An arginine on a helix of the target, a glutathione S-transferase family protein from Actinomycetota, marks one side of the site considered here. Beside it lie acidic residues, an exposed β-strand and a proline-rich loop. The binder is a 63-residue miniprotein. All structures and binding outcomes described are computed, and none has been measured.

Target sequence: MITLYGIPGSATTAPHMVLEEIGAEYAFVLVERNADDVPTAPPGFLAISPFGKVPALDDDGLVLTESAAICLHLAATHPDAGLLAPPEDRHARATTVRHLMTLTNTVQAAYLRYFYGARYTTDPAGVDAVVAAAVAELNGLADHFAGVIGDGPFLLGERLCVADIYLAMLSSWSSDMEPADRWWARPALARHYDAVLARPGCRRAVEAEGGSLSSGA

Starting binder sequence: SYFDLVRVTYELSEEDPNYFVVTVKLRRKEGGSTIKMIFYVPVGEVDVSDEDATLAYTARKRQ

In silico complex, binder last:
Amino acid sequence: MITLYGIPGSATTAPHMVLEEIGAEYAFVLVERNADDVPTAPPGFLAISPFGKVPALDDDGLVLTESAAICLHLAATHPDAGLLAPPEDRHARATTVRHLMTLTNTVQAAYLRYFYGARYTTDPAGVDAVVAAAVAELNGLADHFAGVIGDGPFLLGERLCVADIYLAMLSSWSSDMEPADRWWARPALARHYDAVLARPGCRRAVEAEGGSLSSGA
Amino acid sequence: SYFDLVRVTYELSEEDPNYFVVTVKLRRKEGGSTIKMIFYVPVGEVDVSDEDATLAYTARKRQ
Repeated sequence: MITLYGIPGSATTAPHMVLEEIGAEYAFVLVERNADDVPTAPPGFLAISPFGKVPALDDDGLVLTESAAICLHLAATHPDAGLLAPPEDRHARATTVRHLMTLTNTVQAAYLRYFYGARYTTDPAGVDAVVAAAVAELNGLADHFAGVIGDGPFLLGERLCVADIYLAMLSSWSSDMEPADRWWARPALARHYDAVLARPGCRRAVEAEGGSLSSGA
Repeated sequence: SYFDLVRVTYELSEEDPNYFVVTVKLRRKEGGSTIKMIFYVPVGEVDVSDEDATLAYTARKRQ
């Protein structure tokens, strides 16, 4: 039995899209938080996710946190879904994992400074500088991934990998930025998002979360 | 939508009886396999129909 604990529109979206792509039967447990962002439901959530973060996965008693780790775990344990190349295809597999690490370690971290700039300085007058630096970094990362995709549609070319699902999630997080800073202002990233959301499983997960079903929304 | 509603069930949480556990069972229109969505709702705030549960699922997404 697979249980995903999460919040729609959070880092939960990529594991949710992966679960739908692999065709898993699962339970999605909505994590509730109070006005101070403290988890209030389900009972015992902090035993599953000690830092109170989402997503968390329970896969037949294997408890796993970190959205990218969950995505990689599900892709590796469901090879018939084709989201992670087999070990003998060293280049495709290593490149997928490299992209996934850049996405979680660098792109996602920059988004946290954009969303929560006050957490990254002890000086209230410094918050705007933290946010501005994060926007500049996110623009450089958007240009990097637009270059990797090129004529696309996906990071590895014609075949979707789990890193594409993660990229699609993170590119959608730019929707409240200034128009020029939005990742989908880059044609390659808009096409990439639309190609990922053309997958029925990915589309089902995003629709269920009320997310954008296209880059042109 | 991409899902059909199968059923909504309610039961008191064994871990915290101030909550109902609301389980929404959905069937994928393609392939017919099922998933569950699970919410915790404070006792006394629930009057949930099958239609209301589907709407609550989509409406609660953004948190």

In the starting model, the binder's third strand pairs with the target's strand, Lys36 and Ile38 forming backbone hydrogen bonds to target Tyr26, Phe28 and Leu30. At one end, binder Tyr40 and Glu15 meet the proline-rich loop. At the other, binder Tyr2, Phe3, Arg28 and Glu30 surround the target's Arg204. Each variant is made from the best design so far, called the baseline, and compared with it.

The first variant changes glutamate 15 to methionine and serine 33 to arginine. Its predicted affinity trails that of the baseline. Met15, in a binder loop, lies against target Pro43 just as the glutamate does. On the third strand, Ser33 grazes target Glu25, whereas Arg33 grazes Gly23 and Ala24. These small differences do not explain the loss, and neither edit can be singled out.

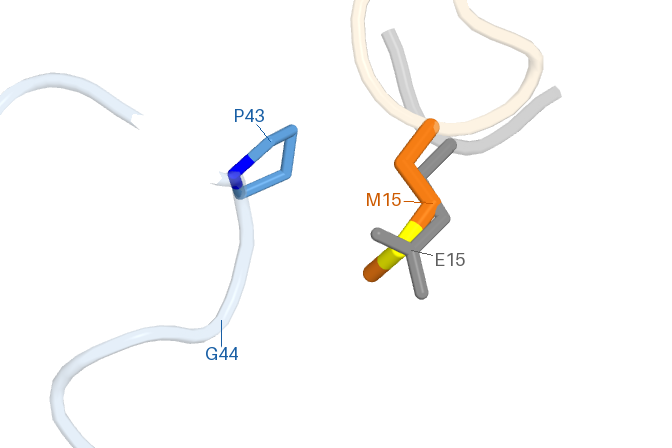
Glutamate 15 to methionine beside target Pro43 and Gly44, with the old side chain gray, the new one orange and target residues blue. Each close-up shows one of several predicted models, with close polar atoms joined by dashes; some don't hold up in repeat predictions, and the text doesn't count them.

Changing glutamate 51 to glutamine leaves modelled target engagement about the same. Neither side chain holds a contact with the target from this position on the binder's helix, so the charge is probably dispensable. Binder Arg28 stops packing against target Arg204, at no evident cost.

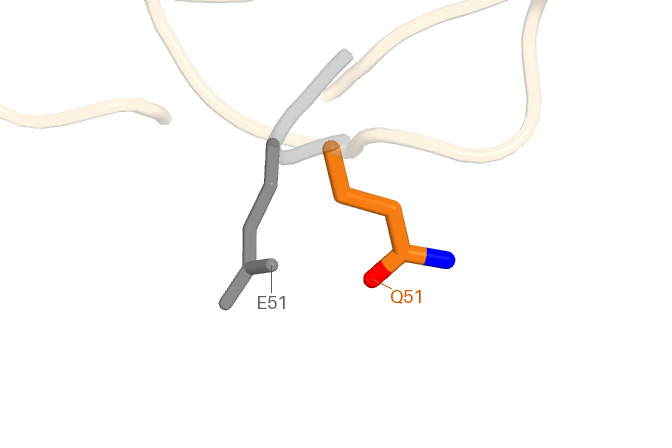
Glutamate 51 to glutamine, with no target residue near enough to draw.

With arginine 28 changed to serine, predicted binding is severely impaired. From the binder's second strand, Arg28 forms a salt bridge with target Glu20, hydrogen-bonds to the backbone of Ala24, and rests against Gly23 and Arg204, despite sharing the latter's charge. Serine keeps only the Arg204 contact. The pose shifts, and binder Tyr2 loses its hold on target Arg203 and Arg204. A short, neutral side chain apparently cannot replace these polar links.

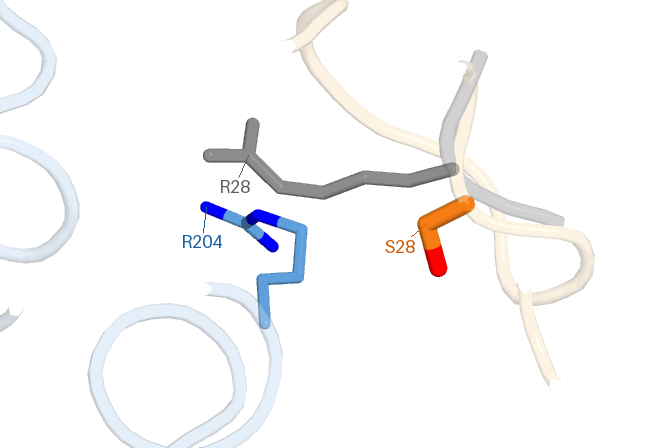
Arginine 28 to serine near target Arg204, with the old binder laid onto the new pose.

A variant combining arginine 28 to glutamine with phenylalanine 39 to leucine is predicted to perform far worse than the baseline. The model cannot place it reliably, so its contacts are unknown. Glutamine lacks the charge that pairs with target Glu20, and leucine replaces a ring that lies against target Leu30. The serine result makes position 28 a suspect, but either edit could contribute.

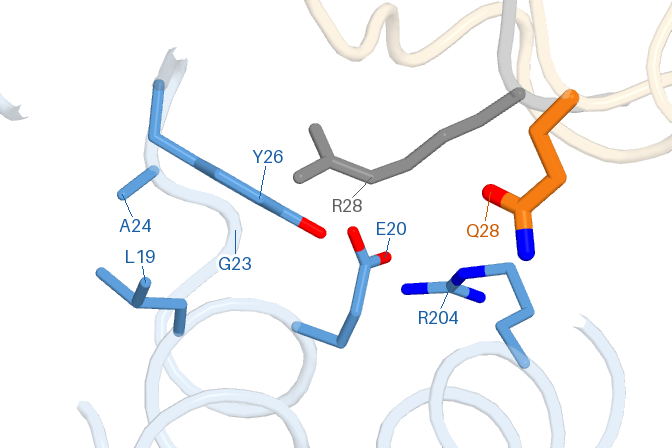
Arginine 28 to glutamine, laid onto the earlier pose near target Glu20, Gly23, Ala24 and Arg204.

Changing lysine 61 to arginine should make little difference to computed binding. The lysine, near the end of the binder's helix, only brushes target Ile7, Pro8 and Gly9, and the arginine finds no lasting partner. The charge is conserved, and in this pose there seems little to lose.

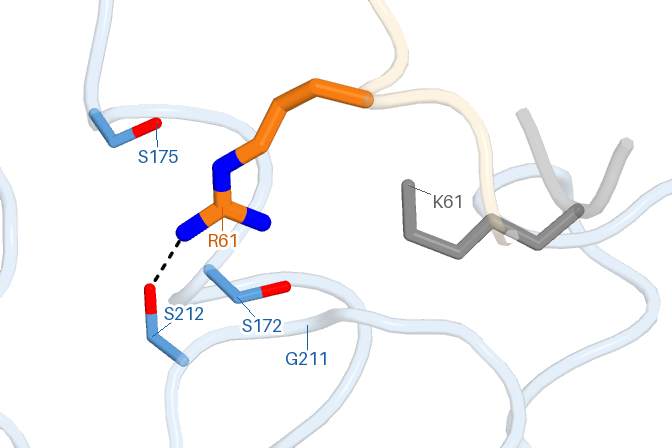
Lysine 61 to arginine near target Ser172, Ser175, Gly211 and Ser212, with the old binder laid onto the new pose.

Predicted affinity is essentially maintained when lysine 36 is changed to glutamine. Both residues form backbone hydrogen bonds with target Tyr26 and Phe28 and lie against Ala27. Strand pairing uses main-chain atoms, which probably explains the tolerance. New hydrogen bonds, from binder Arg28 to target Gly23 and binder Thr34 to target Glu25, bring no net gain.

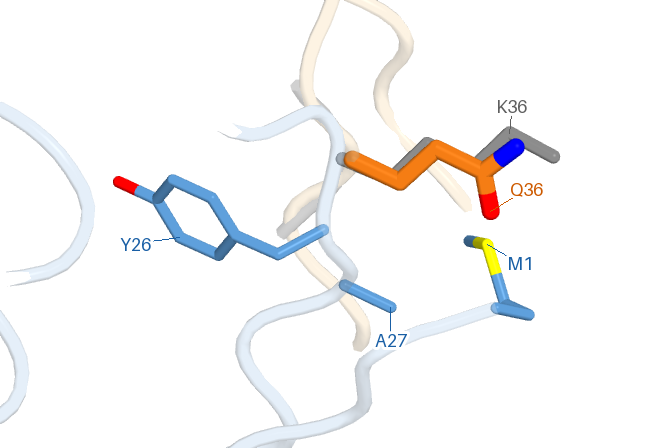
Lysine 36 to glutamine beside target Met1, Tyr26 and Ala27.

The predicted affinity conferred by changing threonine 58 to leucine far exceeds that of the baseline. Neither residue makes steady contact with the target, but the pose shifts and binder Lys61 gains a salt bridge with target Glu32. Leucine is more hydrophobic than threonine and better suited to a helix, so it may change how the binder's helix settles, an indirect effect that remains an inference. This variant becomes the baseline.

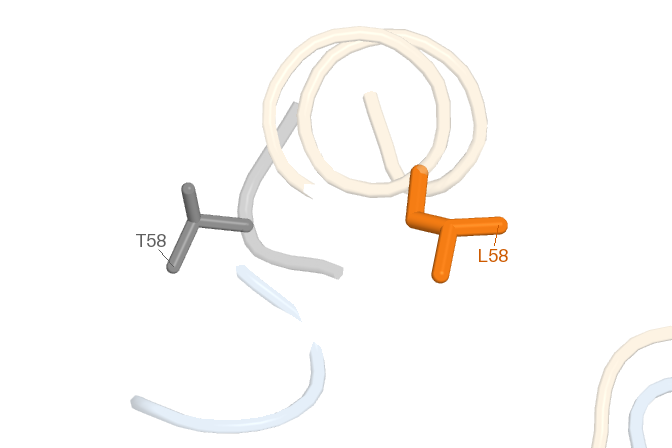
Threonine 58 to leucine, with the old binder laid onto the new pose and no target residue near enough to draw.

Changing arginine 28 to lysine reduces modelled target engagement. Lysine preserves the salt bridge with target Glu20 and the hydrogen bond to Ala24, but gives up the packing and backbone hydrogen bond that arginine makes with Gly23 in this baseline. The loss is milder than with serine, suggesting that charge does part of the job and arginine's broad guanidinium group, with its additional donors, does the rest.

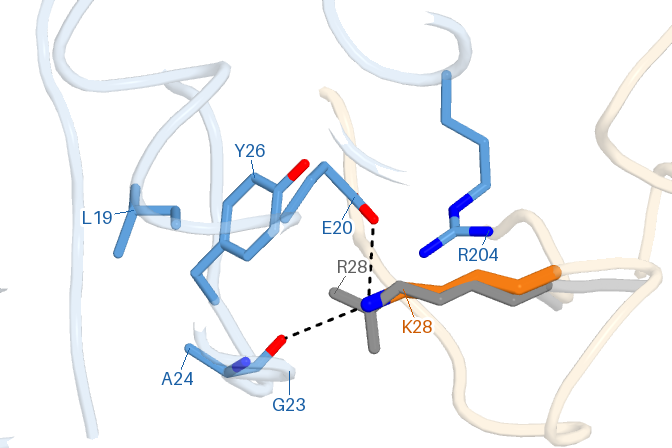
Arginine 28 to lysine among target Glu20, Gly23, Ala24 and Arg204.

The variant changing serine 33 to tyrosine is also impaired in predicted binding. Serine skims target Gly23 and Glu25, and tyrosine only Gly23. The contacts offer no clear cause, although both variants with a large residue here fare worse, hinting that this edge position prefers a small one.

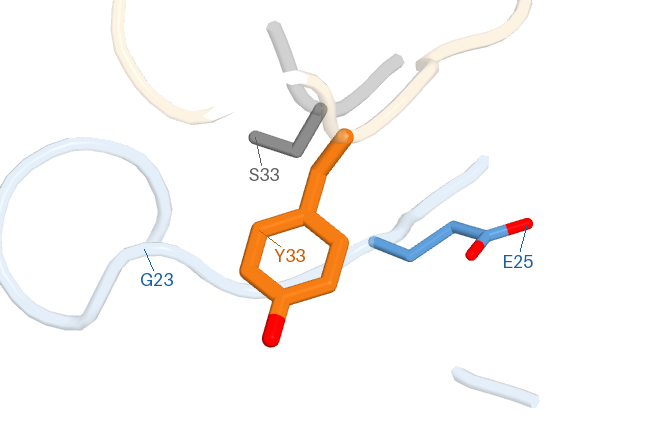
Serine 33 to tyrosine near target Gly23 and Glu25.

Against the target, the variant changing arginine 28 to tyrosine is predicted to perform far worse than the baseline. The ring rests on target Arg204 but makes none of the links to Glu20, Gly23 or Ala24. As with serine, binder Tyr2 loses target Arg203 and Arg204, while binder Phe3 picks up Glu207 and Ala208. Bulk evidently does not substitute for a positive charge.

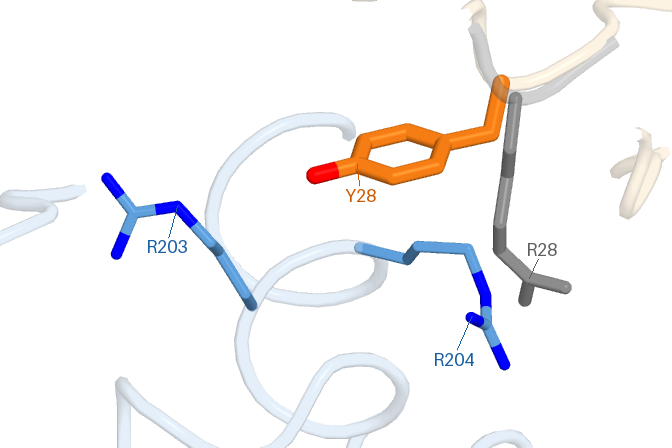
Arginine 28 to tyrosine near target Arg203 and Arg204, with the old binder laid onto the new pose.

Changing tyrosine 2 to leucine together with arginine 62 to leucine is expected to tighten binding. Near the binder's N-terminus, Leu2 gives up tyrosine's hydrogen bond to target Arg203 and its packing on Glu207, but still lies against Arg203 and Arg204 and keeps a backbone hydrogen bond to Glu207. On the helix, Leu62 retains target Pro8 while losing Leu30 and a hydrogen bond to the Ala208 backbone. Meanwhile binder Ser1 gains a hydrogen bond to target Glu207, and binder Glu30 regains its salt bridge with Arg204.

Leucine plausibly suits both a proline ring and the aliphatic stems of arginines, but the credit cannot be divided between the edits. Both join Leu58 in the baseline.

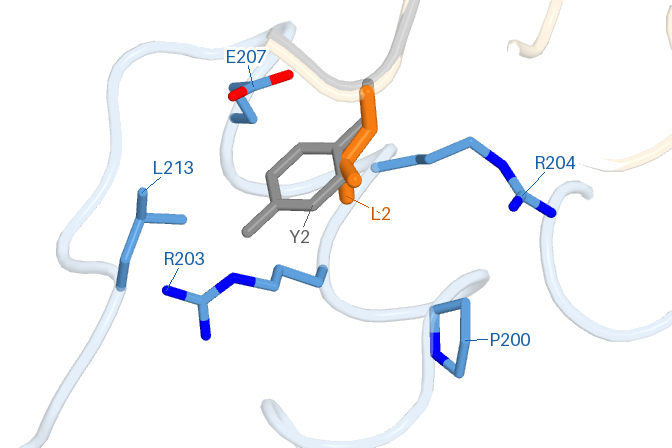
Tyrosine 2 to leucine beside target Pro200, Arg203, Arg204, Glu207 and Leu213.

Predicted affinity falls sharply when tyrosine 40 is changed to arginine. The tyrosine, on the binder's third strand, covers target Val29, Ala41, Pro42 and Pro43. Arginine reaches only Ala41 and Pro43, and binder Tyr19 also loses its contact with Ala41. This nonpolar patch probably favors a broad aromatic face over a flexible, charged chain.

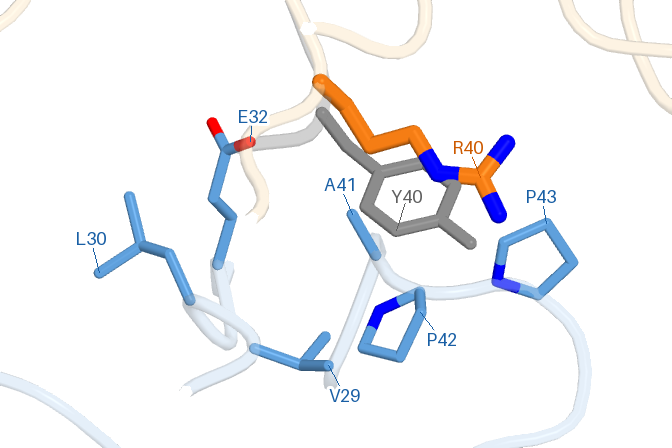
Tyrosine 40 to arginine near target Val29, Ala41, Pro42 and Pro43.

The computed affinity after changing glutamate 15 to arginine roughly equals that of the baseline. Arginine lies against target Pro43 as glutamate does. Since reversing the charge has so little effect, the contact probably relies on the hydrocarbon portion of the side chain.

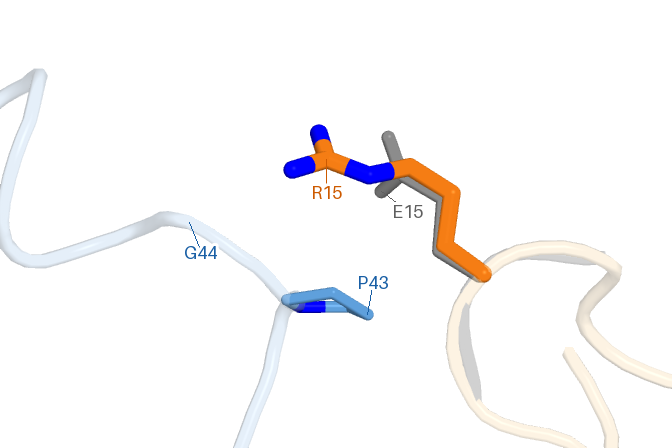
Glutamate 15 to arginine beside target Pro43 and Gly44.

Combining isoleucine 35 to tryptophan with tyrosine 40 to isoleucine greatly reduces modelled target engagement. On the third strand, Trp35 adds target His16, Phe28 and Ala208 to the existing Tyr26 contact, while Ile40 keeps Ala41 and Pro42 but loses Val29 and Pro43. Binder Tyr19 leaves target Ala41, and binder Arg28 loses Gly23 and Ala24. Incomplete cover of the proline-rich loop and crowding by tryptophan are both plausible causes. More contacts at one position need not make a better interface.

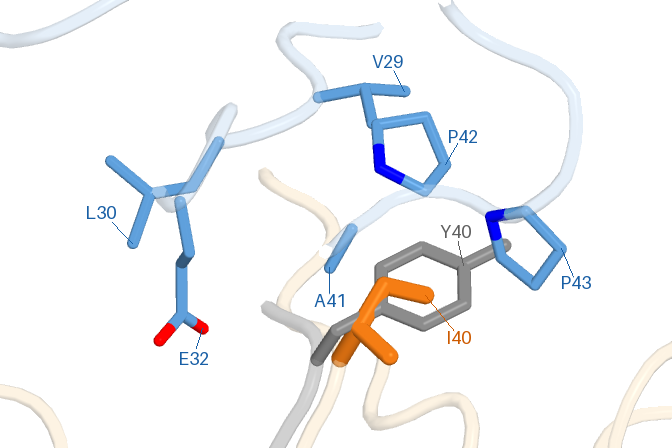
Tyrosine 40 to isoleucine near target Val29, Ala41, Pro42 and Pro43.

With serine 49 changed to threonine, predicted binding is practically unchanged. This binder loop position has no persistent contact with the target in either form, and the edit merely adds a methyl group to a small polar side chain.

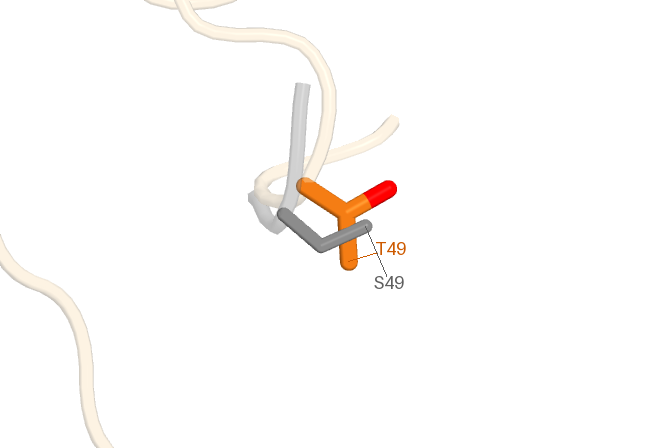
Serine 49 to threonine, with no target residue near enough to draw.

The variant changing arginine 28 to leucine and threonine 34 to serine is predicted to perform far worse than the baseline. Leu28 touches only target Arg204, losing Glu20, Gly23 and Ala24, and Ser34 drops threonine's faint contact with target Glu25. Other contacts rearrange, and binder Glu30 loses its salt bridge with Arg204. The edits are not separated, but the result resembles those of the other uncharged replacements at position 28.

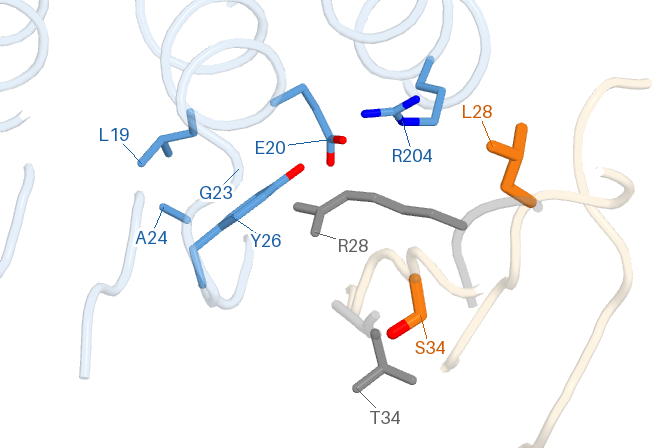
Arginine 28 to leucine and threonine 34 to serine, shown with target Glu20, Gly23, Ala24 and Arg204.

Changing glutamate 15 to histidine along with lysine 61 to aspartate is expected to weaken binding. His15 still lies against target Pro43, but Asp61 replaces the salt bridge to target Glu32 with a close approach of negative charges. Binder Tyr40 also loses target Val29. Repulsion is the likelier cause, although the histidine is not tested alone.

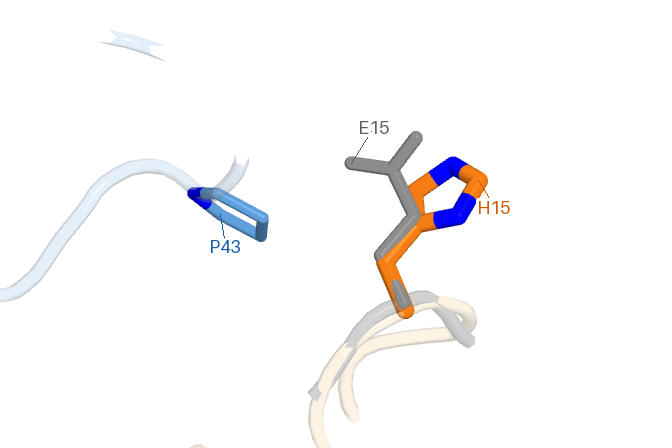
Glutamate 15 to histidine beside target Pro43.

The best design overall therefore carries tyrosine 2 to leucine, threonine 58 to leucine and arginine 62 to leucine. Its interface is modelled with confidence, and its predicted binding is far better than that of the starting design.

Final binder sequence: SLFDLVRVTYELSEEDPNYFVVTVKLRRKEGGSTIKMIFYVPVGEVDVSDEDATLAYLARKLQ

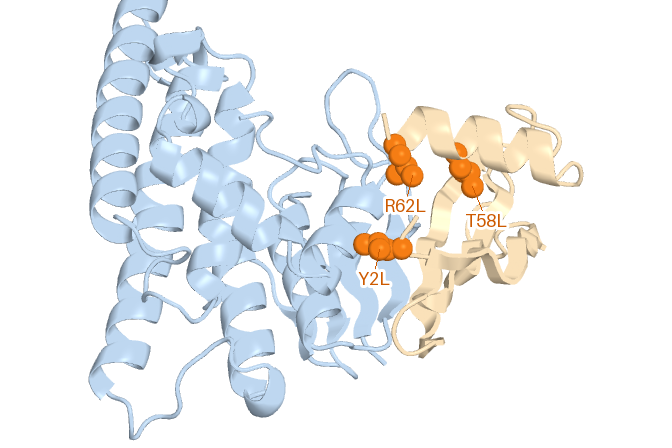
The final complex, with the target pale blue, the binder pale orange and side chains that differ from the start as orange spheres.

For this target, the predictions favor a binder strand that pairs through positions 36 and 38 with the backbone of target Tyr26, Phe28 and Leu30, anchored by side chains at both ends. Position 28 does best with arginine, which engages target Glu20, Gly23 and Ala24, and position 40 with tyrosine, spread across target Val29 and Ala41 to Pro43. The favored model also pairs binder Glu30 with target Arg204 and binder Lys61 with target Glu32. Leucine is favored at 58, apparently indirectly, and jointly at 2 and 62, against the target's helical arginines and Pro8 respectively. Positions 15, 36, 49 and 51 each tolerate the single edit tested alone.

The predictions argue against any tested replacement of Arg28, especially an uncharged one, and against giving up the aromatic ring at 40. More tentatively, they discourage a bulky residue at 33 and a negative charge at 61, facing the target's Glu32.